Substitutions in a minibinder against a Steroidobacteraceae ACT domain-containing protein

Target, an ACT domain-containing protein from Steroidobacteraceae (possibly one domain of it): MQVGNAAALRLKAVVEADPGALVRVLQFFQARNLIPRSVASERLGDEYLQIQIELDPTELADDGFRIVVSKINELPIVLAAVACD

Starting binder, 64 residues: SEEEERRLAERLRRIRRRFAAVIESVRRRGGSPAERREIIARYRRARQEAAQALLAEFEREEQQ

Predicted starting complex, target first:
């Protein structure tokens, strides 16, 4: 089944609010040679950041998005990450 | 909303606190260090799954 054209793939991660936290998430994408369509970071209370990431499905292999979400969850700083509609 | 985000942060904090207390209790037990590490890994996994479920529920509600 073909993926819908132009639809963005979105995920949200909650991480500890540490000065290096956003950098470590971006390094994950650098290591995979991926350039997100957008990255947005916002404080979530005093101790967390919520990071929303949009990816271009044309840059991912089959099941690539599910793998990205799974691997982000393995980062030590990530409390949780989920796919968004 | 700001109130919903504050509530999410509070619930996530409670999850982290509860599991931190249990993990610390396991570290104080005697016994094999390998067994303790396995038990701690299972609690860390459970903590992450609880946080994922909470965040997924929050995201679904934001879409309504």
């Amino acid at each position: 089944m073909q993926v819908g054209n132009a639809a963005a793939l979105r995920l949200k991660a909650v991480v500890e609010a540490d000065p290096g936290a956003l950098v470590r998430v971006l390094q994950f994408f650098q290591a995979r040679n991926l350039i997100p369509r957008s990255v947005a970071s916002e404080r979530l209370g005093d101790e967390y950041l919520q990071i929303q990431i949009e990816l271009d499905p044309t840059e991912l292999a089959d099941d690539g998005f599910r793998i990205v979400v799974s691997k982000i969850n393995e980062l030590p700083i990530v409390l949780a990450a989920v796919a968004c509609d | 909303s700001e109130e919903e985000e504050r509530r999410l942060a509070e619930r996530l904090r409670r999850i982290r606190r509860r599991f931190a207390a249990v993990i610390e209790s396991v570290r104080r037990r005697g016994g094999s260090p390998a067994e303790r590490r396995e038990i701690i890994a299972r609690y860390r996994r459970a903590r992450q799954e609880a946080a994922q479920a909470l965040l997924a529920e929050f995201e679904r509600e934001e879409q309504q």

The site lay mainly on the target's strands, where Val14, Leu44, Tyr48, Leu79, Ala80 and Val82 formed a largely hydrophobic surface, accompanied by polar residues including Arg10, Lys12, Glu16, Glu47 and Gln50. The binder met it with two helices. All structures and binding effects were computed, and none of the binders was made or assayed.

The first variant carried L55F in helix 2, where binder Leu55 rested against target Val14, Ala80 and Val82. Predicted binding went down sharply. The variant could not be placed reliably on the target, perhaps because the rigid ring did not fit the space that leucine filled. Leu55 was retained.

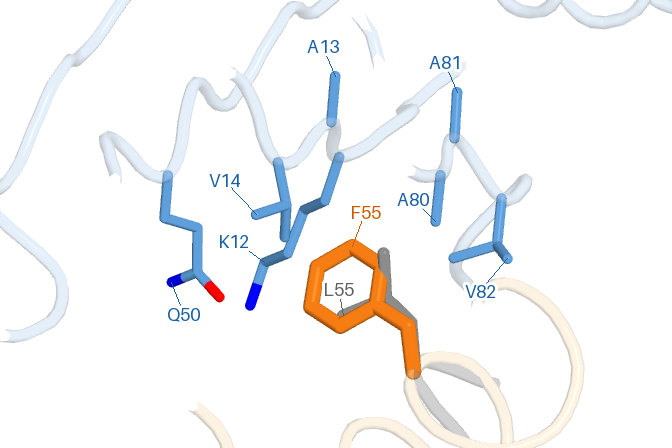
L55F near target Val14, Ala80 and Val82, with the old side chain in gray, the new one in orange and target residues in blue. Each close-up shows one of several predicted models, with close polar atoms joined by dashes; the text counts only contacts that most of the models share.

A9L replaced a helix 1 alanine that touched target Leu44. The modelled consequence for complex formation was a gain. The leucine reached target Gly45 and Tyr48 as well as Leu44, probably burying hydrophobic surface that a methyl group left open. A9L was carried forward.

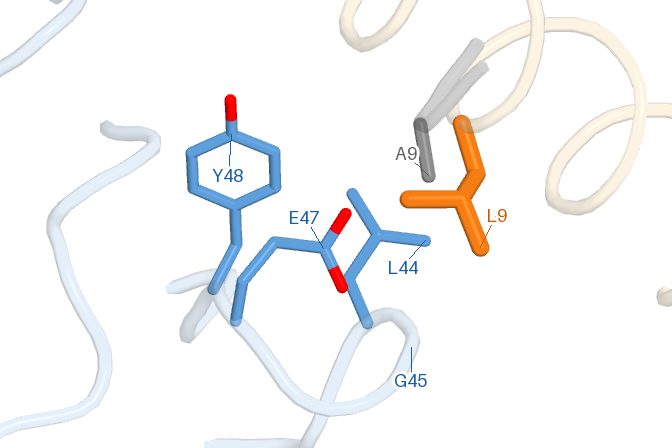
A9L beside target Leu44, Gly45 and Tyr48.

L54Y changed a helix 2 leucine that had no consistent contact with the target. Next to the best design so far, this variant was predicted to bind better. The tyrosine lay against target Val14, Leu44 and Gln50 and hydrogen-bonded to Gln50. The pose shifted, and binder Arg47 gained a salt bridge to target Glu16. A long aromatic side chain with a polar tip apparently suited this mixed surface, and L54Y was kept.

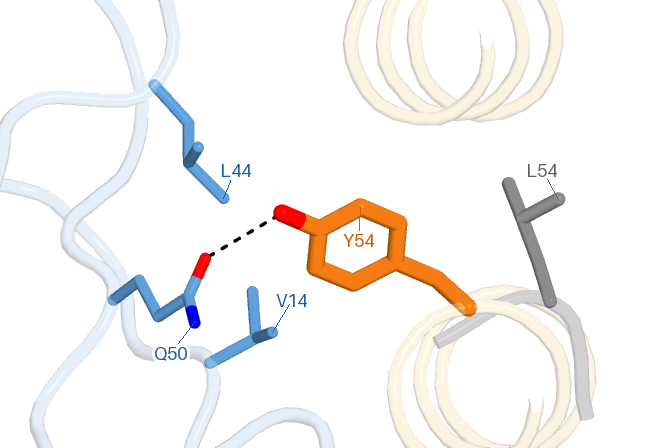
L54Y with target Val14, Leu44 and Gln50, the old binder superposed on the new pose.

Q63R altered a glutamine near the binder's C terminus that only grazed target Asp85. Predicted affinity held about steady. The arginine hydrogen-bonded to the Asp85 backbone but approached target Arg10, so repulsion may have offset the new bond. It was not adopted.

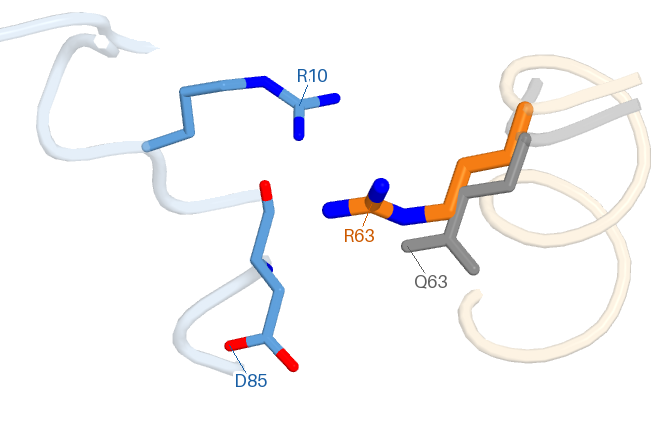
Q63R near target Arg10 and Asp85.

E5K reversed the charge of binder Glu5, which leaned on target Leu44. Much weaker binding was computed. The lysine hydrogen-bonded to target Gln50, but the pose shifted, parting binder Leu9, Leu12 and Arg47 from target Leu44, Tyr48 and Glu16, respectively. That rearrangement may have mattered more than the charge itself. Glu5 stayed.

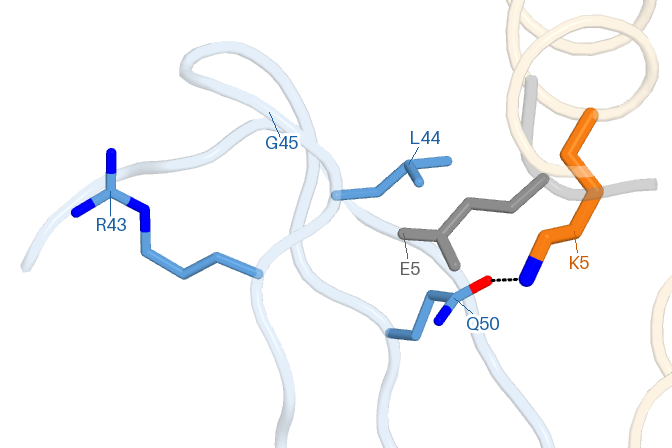
E5K beside target Leu44, Gly45 and Gln50.

Y54M removed the binder tyrosine that contacted target Val14, Leu44 and Gln50. The substitution was predicted to weaken binding. Methionine found no lasting partner on the target, suggesting that a flexible hydrophobic chain could not stand in for the ring and its hydroxyl. Tyr54 was retained.

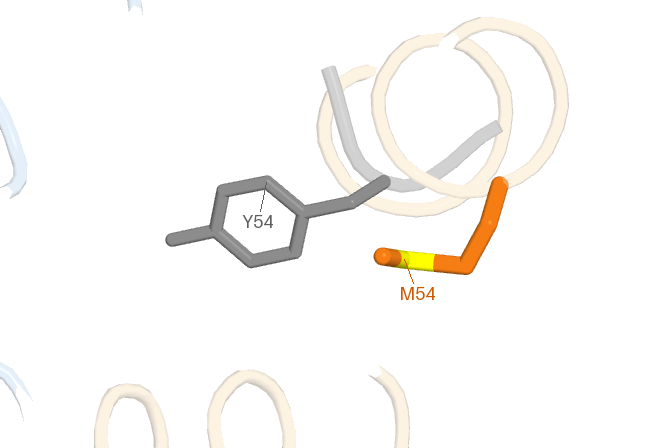
Y54M, with the old binder superposed on the new pose.

L55K replaced the binder leucine that now sat against target Lys12, Ala13, Val14, Ala80 and Val82. Predicted binding fell steeply, and no reliable pose emerged. Burying a positive charge among hydrophobic residues, next to target Lys12, was probably costly. The variant was dropped.

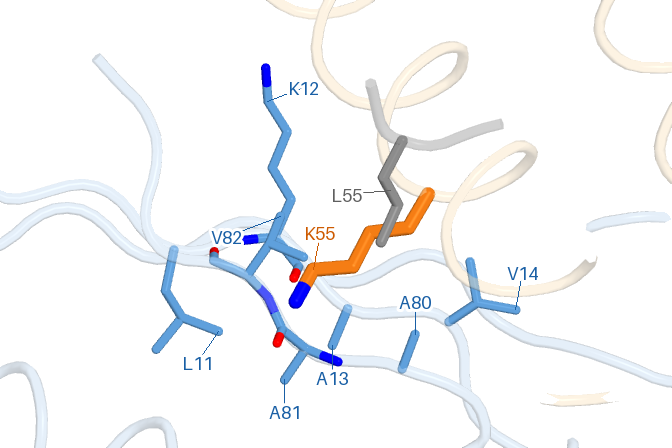
L55K superposed on the earlier design's pose, with target Lys12, Val14, Ala80 and Val82.

Q48Y changed a binder glutamine in marginal contact with target Asn73, Leu79 and Ala80. It made essentially no difference to modelled complex formation. The ring settled against target Ala80, while binder Tyr54 lost its packing against target Gln50, possibly an even trade. Q48Y was not kept.

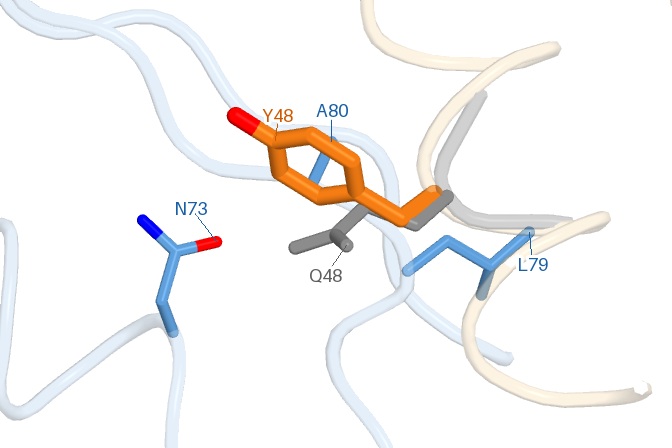
Q48Y near target Asn73, Leu79 and Ala80.

The next variant combined E5R, Q48K and Q63R. Binder Glu5 had touched target Leu44, while the two glutamines had only brushed the target, Gln48 at Asn73, Leu79 and Ala80, and Gln63 at Asp85. Compared with the best design so far, the variant was predicted to bind far worse. Binder Arg5 formed a salt bridge with target Glu42 and hydrogen bonds to Gln50 and the Arg43 backbone. Binder Lys48 bonded to the target backbone at Asn73, Leu75 and Val78, and Arg63 lay against target Asp85. However, binder Ala51 and Tyr54 both left target Val14, and Arg47 lost its bridge to target Glu16. The added polar contacts apparently did not repay these losses. Earlier single substitutions cast suspicion on position 5, but E5R was not isolated. The combination was discarded.

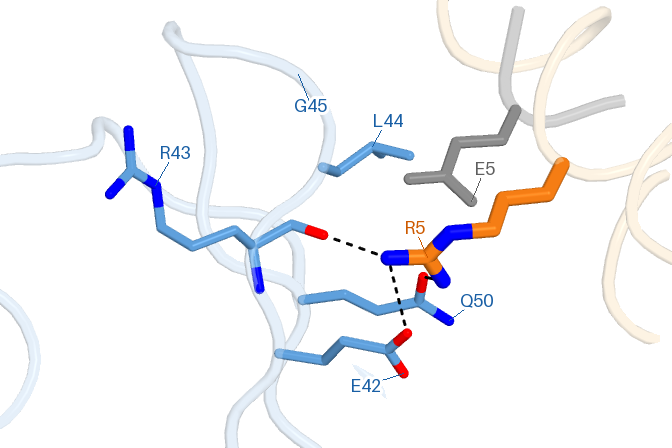
E5R with target Glu42, Arg43, Leu44 and Gln50.

Another variant combined Q48K, Q52L and F58L. Binder Gln48 had skimmed target Asn73, Leu79 and Ala80, binder Gln52 had grazed Ala80, and binder Phe58 had rested on target Lys12 and Gln50. The predicted affinity went up. Lys48 now lay against target Leu79 and Leu52 against Ala80, whereas Leu58 scarcely reached the target. Binder Arg16 replaced Arg13 as the partner of target Glu47. Better nonpolar coverage of Leu79 and Ala80 was a plausible cause, although no single substitution could be credited. All three were carried forward.

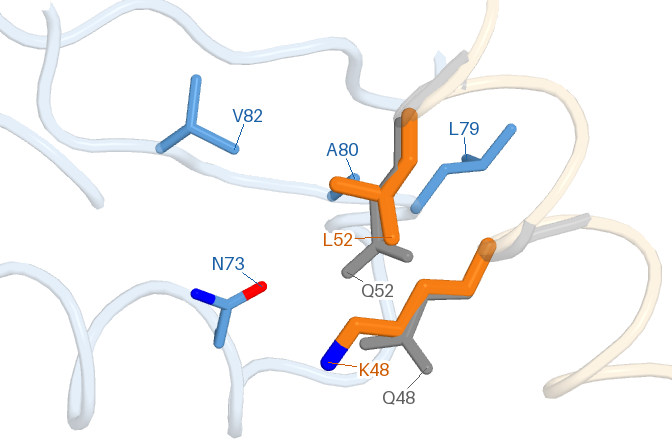
Q48K and Q52L near target Asn73, Leu79, Ala80 and Val82.

R16K exchanged a helix 1 arginine that formed a salt bridge with target Glu47 and a hydrogen bond with target Tyr48. Computed binding was about unaltered. Lysine preserved only the salt bridge, suggesting that the hydrogen bond contributed little. Arg16 stayed.

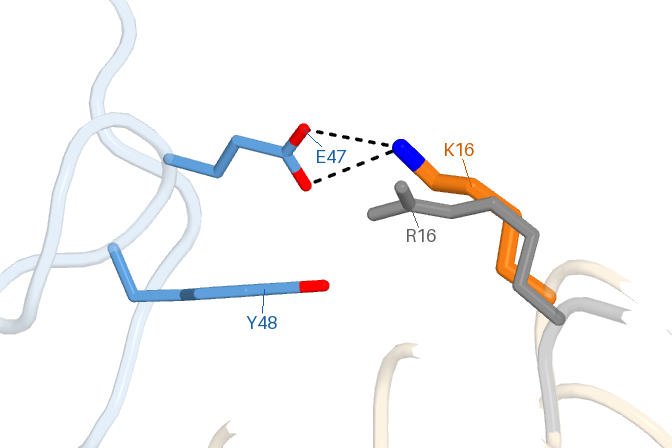
R16K beside target Glu47 and Tyr48.

L12W replaced a helix 1 leucine lying against target Tyr48 and Leu79. The substitution was predicted to weaken binding greatly. Tryptophan kept both partners and added target Val14 and Leu44, but binder Ala51 lost contact with Val14. The bulky indole may have crowded helix 2 away from that residue. Leu12 was retained.

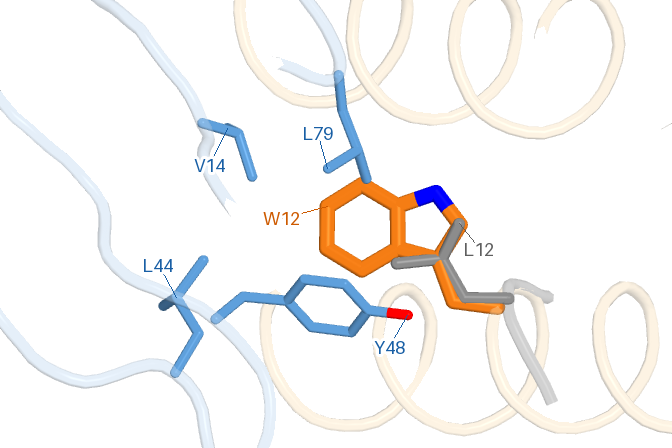
L12W among target Val14, Leu44, Tyr48 and Leu79.

R47H changed the helix 2 arginine that paired with target Glu16 and lay along Leu79. Predicted binding went down. Histidine still touched Leu79 but made no salt bridge, probably because it is shorter and mostly uncharged. Arg47 was kept.

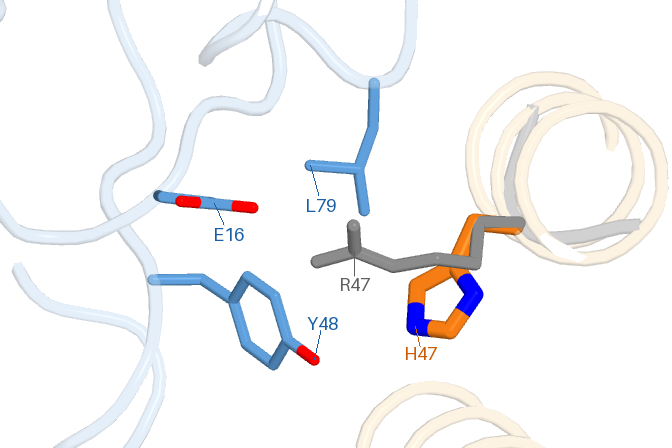
R47H with target Glu16, Tyr48 and Leu79.

K48A shortened the binder lysine resting on target Leu79. Modelled complex formation showed no appreciable difference. Alanine made only glancing contact with target Leu79 and Ala80, which implied that the lysine added little and that the earlier gain owed more to Q52L, F58L or both. Lys48 remained in place.

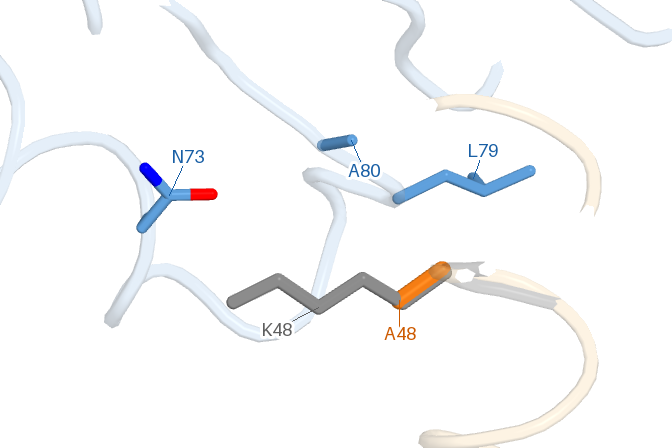
K48A near target Asn73, Leu79 and Ala80.

Y54L restored the starting residue where binder Tyr54 touched target Val14 and Leu44 and hydrogen-bonded to Gln50. Next to the best design so far, the variant was expected to bind far worse. Leucine again failed to engage the target, and binder Ala51 lost contact with target Val14, consistent with the tyrosine helping to seat helix 2. Tyr54 stayed.

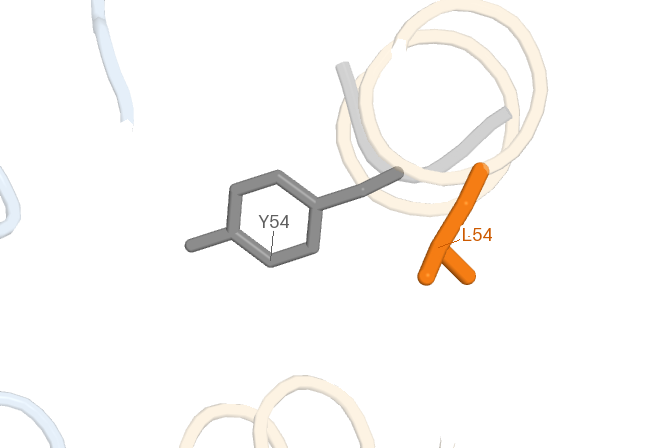
Y54L, with the old binder superposed on the new pose.

E5K was tried again, now with binder Glu5 touching target Leu44 and hydrogen-bonding to the Gly45 backbone. Under this substitution, predicted affinity held roughly steady. Lysine made no persistent target contact, and binder Arg13 took over the bridge to target Glu47 from Arg16. Binder Leu9, Leu12 and Arg47 kept their partners this time. The intervening helix 2 substitutions may have steadied the pose, though the contacts did not establish why. E5K was not adopted.

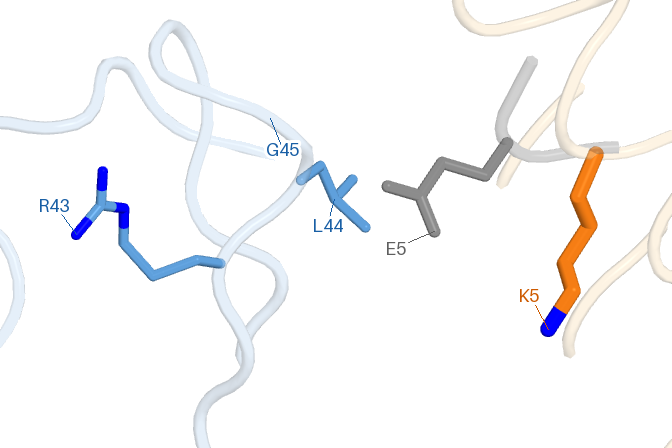
E5K beside target Arg43, Leu44 and Gly45.

The best design overall carried A9L, Q48K, Q52L, L54Y and F58L. It had a confidently modelled interface and was predicted to bind far better than the starting binder.

Final binder: SEEEERRLLERLRRIRRRFAAVIESVRRRGGSPAERREIIARYRRARKEAALAYLAELEREEQQ

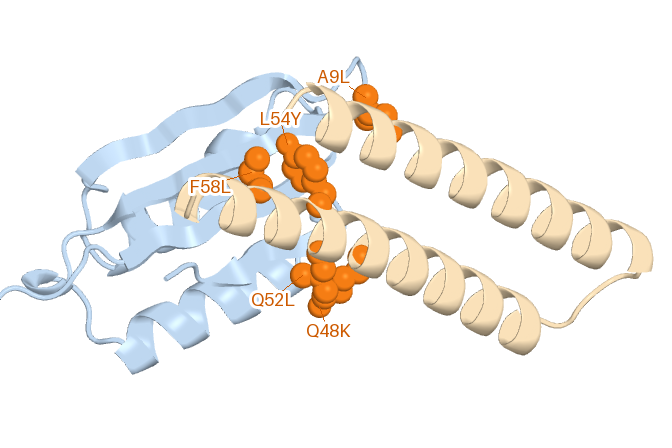
The final complex, with the target in pale blue, the binder in pale orange and side chains that differ from the start as orange spheres.

For this target, the predictions favored a closely fitted hydrophobic center. Binder position 55 called for leucine over target Val14, Ala80 and Val82, and position 54 for tyrosine spanning target Val14, Leu44 and Gln50. Leucines at binder positions 9 and 12 covered target Leu44, Tyr48 and Leu79, and binder Ala51 sat against Val14 and Leu79. Leucines at 52 and 58 were favored as part of a combination. Around this center, the predictions preferred arginine at binder position 47 for target Glu16 and accepted arginine or lysine at 16 for target Glu47. Binder Glu59 and Glu62 paired with target Arg10 and Lys12 but were never varied, while positions 48 and 63 tolerated the single substitutions tried.

The predictions disfavored phenylalanine or lysine at binder position 55, tryptophan at 12, leucine or methionine at 54 and histidine at 47. A positive charge at 5 was harmful or neutral depending on the rest of the binder. Extra contacts brought no predicted benefit when they came at the expense of helix 2 lying closely against target Val14.